The target was PTS system fructose-like EIIB component 1 from Escherichia coli O157:H7.

Target sequence: MSKKLIALCACPMGLAHTFMAAQALEEAAVEAGYEVKIETQGADGIQNRLTAQDIAEATIIIHSVAVTPEDNERFESRDVYEITLQDAIKNAAGIIKEIEEMIASEQQ

Starting antibody Fv, numbered sequentially along each chain: VH: EVQLVESGGGLVQPGRSLRLSCTASGFTSKFYIFSWVRQAPGKGLEWVAEIIVPSDGEHTEYAESVKGRFTISRDDSKSIVYLQMNSLRTEDTALYYCTRLDTAYVEEDDEFYFYIDVWGKGTTVTVSS VL: DIQMTQSPSSVSASVGDRVTITCRASQSIGKELNWYQQKPGKAPKLLIYAASSLQSGVPSRFSGSGSGTDFTLTISSLQPEDFASYFCQQWDGTRLTFGGGTKVEME

Structure prediction before any mutation:
């Protein structure tokens, strides 16, 4: 069974920060053994939009955001881990590890 | 060592086209912000275009003086950034630098700041009849 | 676009002098302001980023200050290798703008 991490990165003004956060999360998630898909939302709209299937199949869902995401109701039935863009850029790998530990703790 | 090497400059007549290439070496990550910056003889620095890579599509920006005439693009498989310059004018005469923006974290501000950390040697474009 | 007004356009100075160069932005840019040095026939080189952070390998006689709209580059005691042109630069997340430059020349 493959594990899947999805993320949404959103900033209304800072396209570079959004892309840096997305790259940091992708690299860390791949390193941790996840299949990865990341949506970005910015001044140029929504890119790589997460589908209902993506959201349903994900093991981990991260919002790395400076604003409330567009169409946020898509996620209302799922646990979403919210972090800042700066946190993702600085420490994506550590954050993913913490989330994994929280999930493992909840299943015991 | 990170290096940027430009090529493709030359002497052309107004209204013609040139394509500049910038070959990047020494990079280990594919996410960078690349820009072209030009300097007319005896003048200051003028930003021309930028591309943010990697992206699903690409995000590009242009100075008003070149918008509609110049196109920046990248080929990740060859680590090359291009500047296609169409409808060249005499005021486009300059030394064209390929540059890379990098970022650094400043703890006091809890913020990432961007700056040009790598400049190529430049390639000269002369537009003259 | 954000306009960067750099002054003076040139300064004549001697080795050992204190040199101050200013940059003013047309609107607040926080601390997103960088300083570059360019010697004749060479590409520019980064000196200071984020208004006041010294790039690795840059001598401590160079310093930067400011935030918002008003920024200063100071060379505390000018050395022979410091005769060059200096440019400030901002990036607003999409577009870069350079100041007009300051040429520091031997008196």
């Amino acid at each position: 069974m493959s594990k899947k991490l999805i993320a949404l990165c959103a900033c209304p003004m800072g396209l570079a920060h959004t892309f840096m956060a997305a790259q940091a999360l992708e690299e860390a998630a791949v390193e941790a053994g996840y299949e990865v898909k990341i949506e970005t939302q910015g001044a140029d709209g929504i890119q790589n939009r997460l589908t209902a299937q993506d959201i349903a199949e994900a093991t981990i869902i991260i919002h790395s955001v400076a604003v409330t995401p567009e169409d946020n109701e898509r996620f209302e039935s799922r646990d979403v881990y919210e972090i800042t863009l700066q946190d993702a850029i600085k420490n994506a790998a550590g954050i993913i590890k913490e989330i994994e530990e929280m999930i493992a703790s909840e299943q015991q | 060592e990170v290096q940027l090497v430009e090529s493709g400059g030359g002497l052309v007549q107004p209204g013609r086209s040139l394509r500049l290439s910038c070959t990047a070496s020494g990079f280990t990550s594919k996410f960078y912000i690349f820009s072209w910056v030009r300097q007319a003889p005896g003048k200051g620095l003028e930003w021309v275009a930028e591309i943010i890579v990697p992206s699903d599509g690409e995000h590009t920006e242009y100075a008003e003086s070149v918008k509609g005439r110049f196109t920046i693009s990248r080929d990740d498989s060859k680590s090359i950034v291009y500047l296609q310059m169409n409808s060249l004018r005499t005021e486009d005469t300059a030394l064209y630098y390929c540059t890379r923006l990098d970022t650094a974290y400043v703890e006091e501000d809890d913020e990432f700041y961007f700056y040009i950390d790598v400049w190529g040697k430049g390639t000269t474009v002369t537009v003259s009849s | 676009d954000i306009q960067m007004t750099q002054s003076p356009s040139s300064v004549s100075a001697s080795v050992g002098d204190r040199v101050t160069i200013t940059c003013r932005a047309s609107q607040s840019i926080g601390k997103e302001l960088n300083w570059y040095q360019q010697k004749p026939g060479k590409a520019p080189k980064l000196l200071i980023y984020a208004a006041s952070s010294l790039q690795s390998g840059v001598p401590s006689r160079f310093s930067g200050s400011g935030s918002g709209t008003d920024f200063t580059l100071t060379i505390s005691s000018l050395q022979p290798e410091d005769f060059a042109s200096y440019f400030c630069q901002q990036w607003d997340g999409t577009r870069l703008t350079f100041g007009g430059g300051t040429k520091v020349e031997m008196e």

All structures and outcomes here were computed, not measured.

Round 1 tried heavy-chain H59Y/T103L. The starting design, which served as the reference, had no reliable pose, so the old contacts were unknown. With both substitutions, predicted affinity held steady. The variant could not be placed reliably either and was set aside.

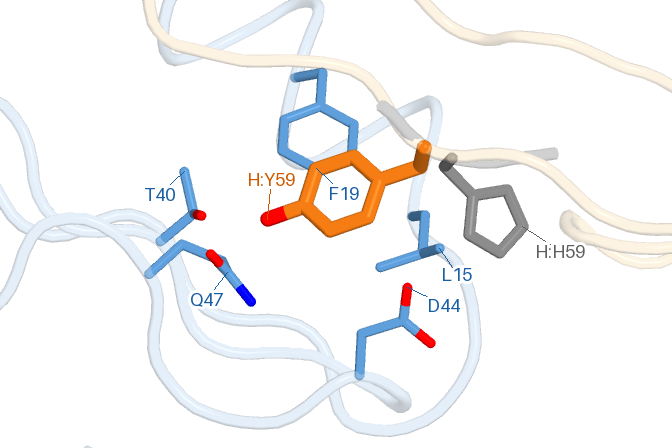
Heavy-chain H59Y, with the old side chain gray, the new one orange and target L15, F19, T40, D44 and Q47 blue. In every panel, a dashed line is a polar contact in that particular model; the discussion ignores those that don't recur across predictions.

Round 2 tested heavy-chain F112I in CDR-H3, again without known contacts. With it applied, modelled binding was maintained. Trading the ring for a branched side chain left the pose uncertain, and F112 stayed.

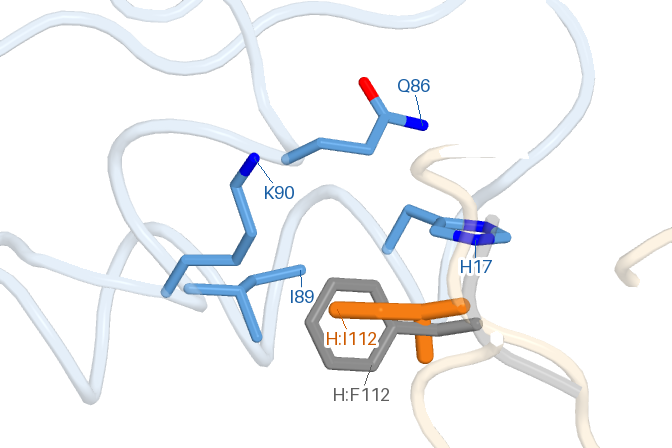
Heavy-chain F112I with target H17, Q86, I89 and K90.

Round 3 introduced heavy-chain F31W, enlarging a CDR-H1 aromatic whose partners were unknown. Carrying it, the binder was predicted to bind worse than the reference. No dependable pose emerged to explain why.

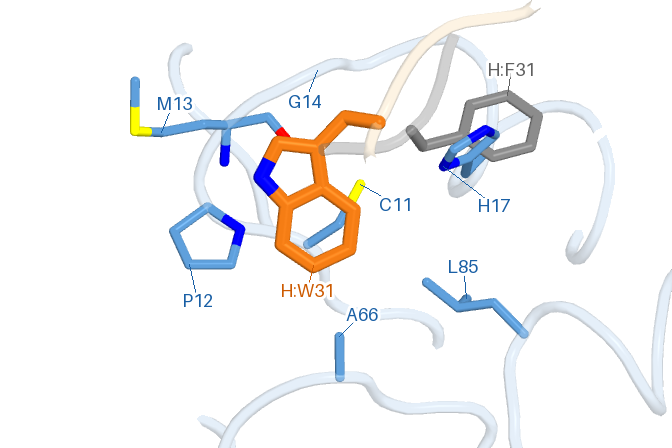
Heavy-chain F31W, the old binder overlaid on the new pose, with target P12, M13, G14 and H17.

Round 4 made heavy-chain F114Y, adding a hydroxyl to a CDR-H3 ring with no assigned contacts. Computed affinity turned out lower. The pose remained too uncertain to suggest a cause.

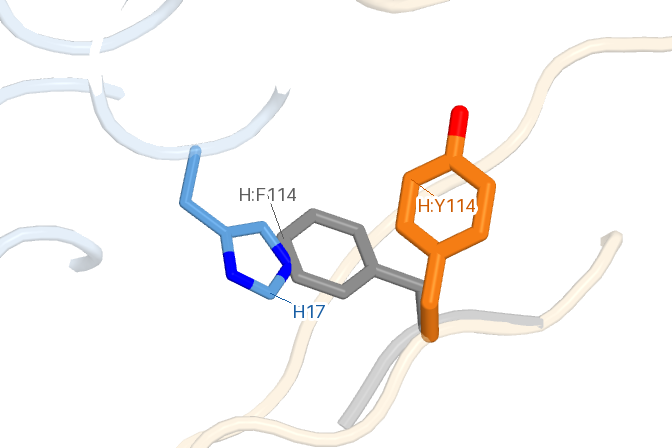
Heavy-chain F114Y, the old binder overlaid on the new pose, with target H17.

Round 5 brought heavy-chain G57L/E58Q to CDR-H2, where the old contacts were also undefined. Predicted affinity rose slightly, and this variant became the reference. A pose now emerged, with heavy-chain L57 against target Q47, while Q58 had no consistent partner. Added packing, a stiffer loop or the removed charge might have helped, but the two substitutions could not be separated.

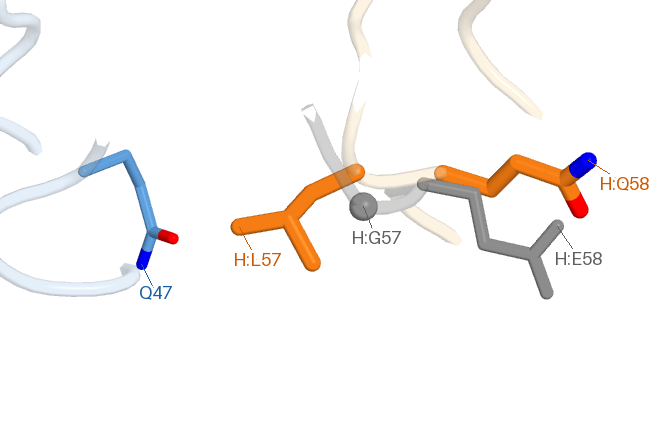
Heavy-chain G57L/E58Q with target Q47.

Round 6 tried heavy-chain L57Y, replacing the leucine that lay against target Q47. Binding was predicted to be maintained, so the leucine stayed. The tyrosine met target F19, A22, I38, T40 and N48 and hydrogen-bonded to the I38 backbone. However, heavy-chain D56 approached the like-charged target E26, and heavy-chain F31 lost contacts, which may have cancelled the gain.

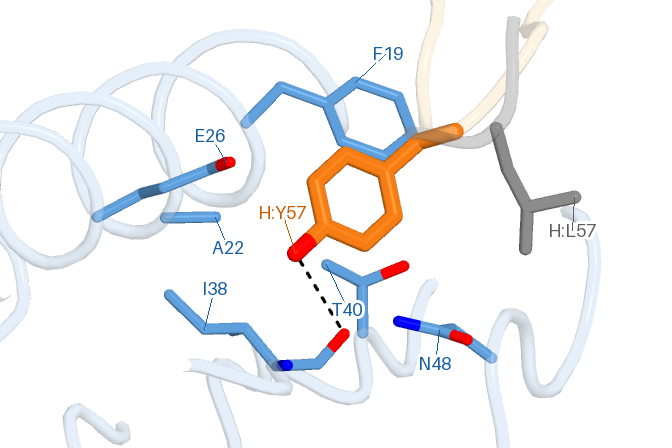
Heavy-chain L57Y, the old binder overlaid on the new pose, with target F19, A22, I38, T40 and N48.

Round 7 tested heavy-chain P54W, at a CDR-H2 proline with no lasting target contact. The binder was predicted to bind far better than the reference and replaced it. The tryptophan covered target F19, A22, Q23 and E26 on a helix and I38 on a strand, while heavy-chain K30 gained a salt bridge to target E26. The broad indole probably buried surface that proline could not reach.

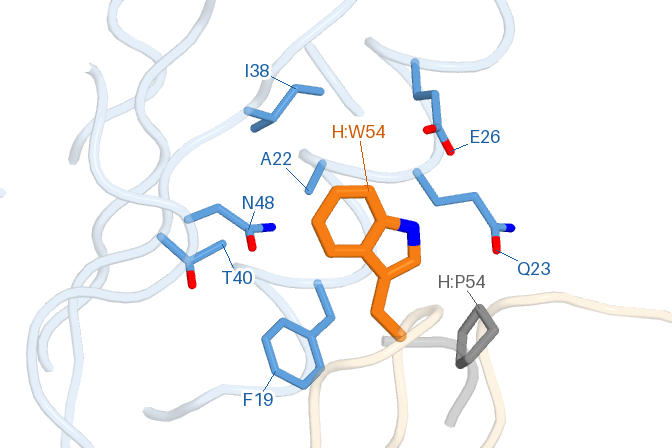
Heavy-chain P54W with target F19, A22, Q23, E26 and I38.

Round 8 made heavy-chain I52W, where the isoleucine rested on target F19. Computed affinity came out far lower. The new ring touched target A16 as well as F19, but heavy-chain F31 lost its packing on target A16, as did heavy-chain H59 on target D44. The extra bulk seemed to displace its neighbours.

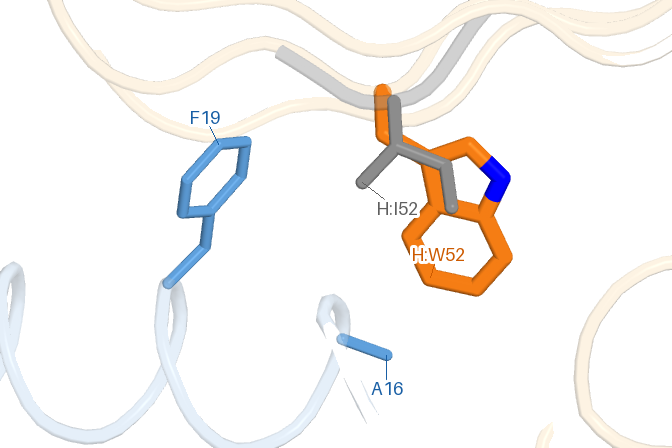
Heavy-chain I52W with target A16 and F19.

Round 9 combined heavy-chain I33M/W54Y. The isoleucine had grazed target A16, and the tryptophan had spanned target F19, A22, Q23, E26 and I38. With the pair, predicted affinity fell. The methionine settled against target A16, and the tyrosine kept target F19, A22 and Q23 and hydrogen-bonded to E26, but lost I38. The smaller ring was a plausible cause, although neither substitution was tested alone.

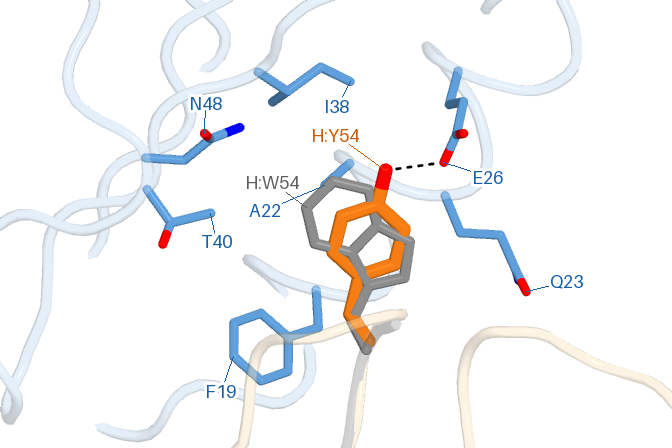
Heavy-chain W54Y with target F19, A22, Q23, E26 and I38.

Round 10 tried heavy-chain H59V, removing a histidine that touched target L15 and hydrogen-bonded to D44. Modelled binding was maintained, and the reference stood. Valine packed against both residues without the hydrogen bond, suggesting that this bond contributed little.

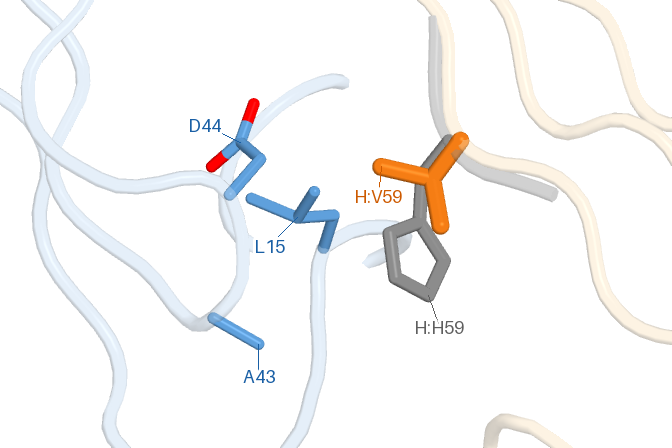
Heavy-chain H59V with target L15, A43 and D44.

Round 11 introduced heavy-chain W54I, replacing the indole that bridged the target's helix and strand. This binder was predicted to bind far worse than the reference. Isoleucine retained target F19, A22 and Q23 but missed E26 and I38. Heavy-chain K30 also lost its salt bridge, and heavy-chain F31 its contact with target A16. A short, branched side chain apparently could not cover this patch.

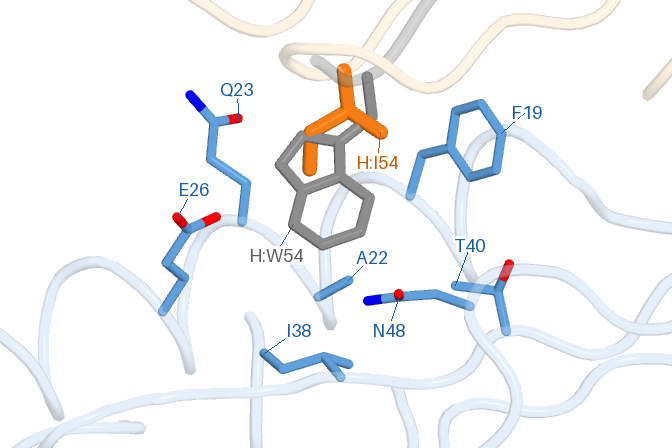
Heavy-chain W54I with target F19, A22, Q23, E26 and I38.

Round 12 paired heavy-chain T103M/E111L in CDR-H3. The threonine had touched target M20, and the glutamate had hydrogen-bonded to target H17 and Q86. Computed affinity turned out about the same, and neither substitution was kept. Methionine still met target M20, whereas leucine only brushed target M13 and Q86. Either the lost bonds mattered little or other changes offset them.

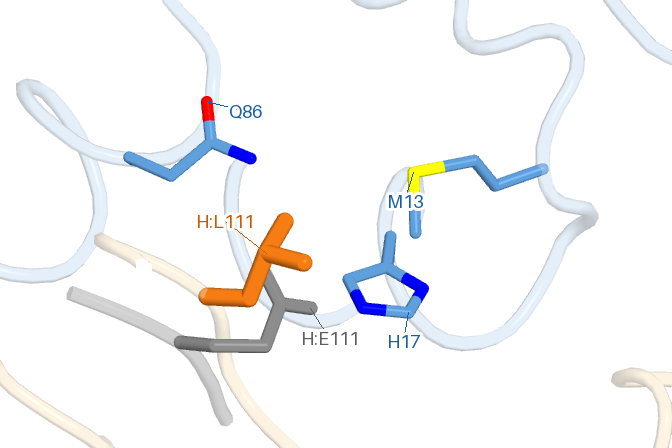
Heavy-chain E111L with target M13, H17 and Q86.

Round 13 tested heavy-chain I52K at the isoleucine beside target F19. With lysine there, predicted affinity fell. It reached target L15, A16 and F19, but heavy-chain F31 left target A16 and heavy-chain H59 lost its bond to target D44. As with tryptophan, a longer side chain may have crowded its neighbours, this time also placing a charge on nonpolar surface.

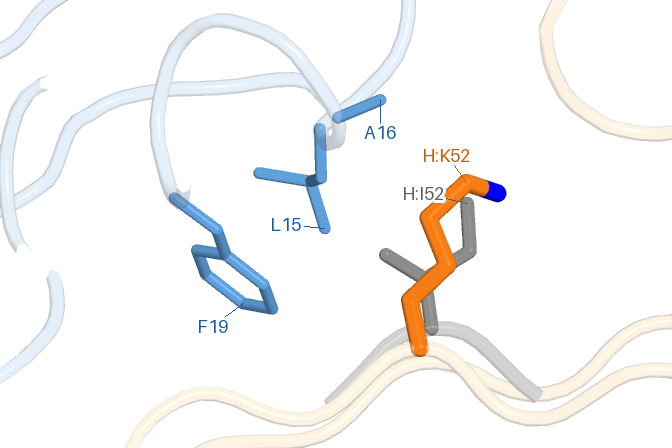
Heavy-chain I52K with target L15, A16 and F19.

Round 14 made heavy-chain L57G, removing a side chain that by then touched target F19 and Q47. Binding was predicted to be maintained, and the reference kept its leucine. Glycine only skimmed those residues, and heavy-chain K30 and W54 both lost contact with target E26. With the tryptophan present, neither the leucine nor the salt bridge appeared essential.

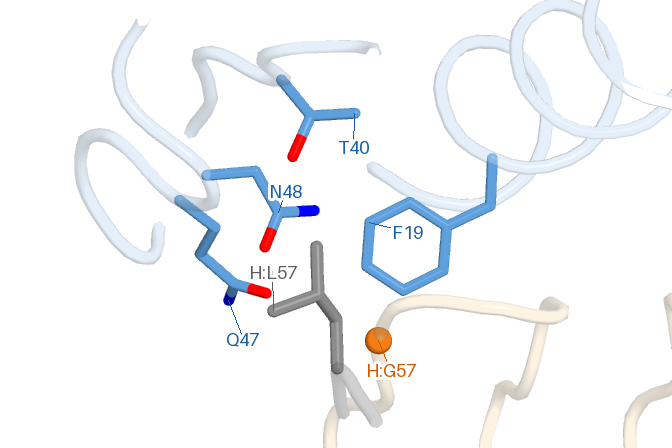
Heavy-chain L57G with target F19, T40, Q47 and N48.

Round 15 tried heavy-chain E111D, shortening the acid that hydrogen-bonded to target H17 and Q86. The binder was predicted to bind slightly better and became the reference. Aspartate kept both bonds and heavy-chain F31 gained packing on target Q23, although heavy-chain D110 neared the like-charged target D87. The contacts did not clearly explain the gain, but a shorter side chain might give up less flexibility on binding.

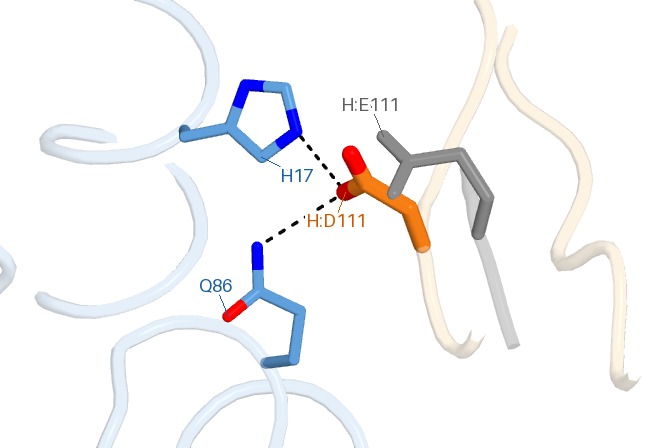
Heavy-chain E111D with target H17 and Q86.

Round 16 tested heavy-chain V53I, at a valine in marginal contact with target F19. Computed affinity was essentially unchanged, and valine stayed. Isoleucine made the same glancing contact, so its extra carbon probably buried little.

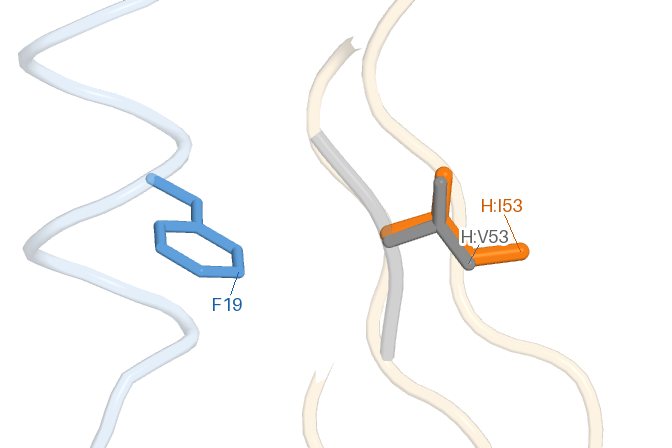
Heavy-chain V53I with target F19.

The best design of the series carried heavy-chain P54W/G57L/E58Q/E111D. It had a confidently modelled interface and was predicted to bind far better than the start.

Its sequence: VH: EVQLVESGGGLVQPGRSLRLSCTASGFTSKFYIFSWVRQAPGKGLEWVAEIIVWSDLQHTEYAESVKGRFTISRDDSKSIVYLQMNSLRTEDTALYYCTRLDTAYVEEDDDFYFYIDVWGKGTTVTVSS VL: DIQMTQSPSSVSASVGDRVTITCRASQSIGKELNWYQQKPGKAPKLLIYAASSLQSGVPSRFSGSGSGTDFTLTISSLQPEDFASYFCQQWDGTRLTFGGGTKVEME

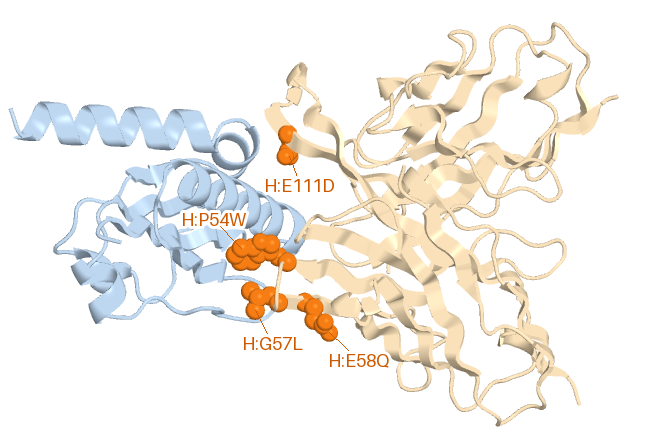
The whole final complex, with the target pale blue, the binder pale orange and side chains differing from the start as orange spheres.

Overall, the predictions favored aromatic coverage of the target helix bearing A16, F19, M20 and Q23. The clearest preference was tryptophan at heavy-chain 54, reaching across to target I38 and T40, together with a compact, nonpolar isoleucine at heavy-chain 52. Heavy-chain F31 and F114 covered target A16 and M20, and light-chain W91 also met target A16. In CDR-H3, aspartate at heavy-chain 111 was slightly preferred for bonding to target H17 and Q86. Heavy-chain F112 lay against target M20, Q86, I89 and K90, while heavy-chain Y105 and D110 gave target K90 polar partners.

Heavy-chain 53, 57, 59 and 103 tolerated the alternatives tried, and extra contacts alone did not ensure better predicted binding. The predictions argued against smaller side chains at heavy-chain 54 and against bulk or positive charge at 52. More tentatively, since those rounds lacked a reliable pose, they disfavored enlarging the phenylalanines at heavy-chain 31 and 114.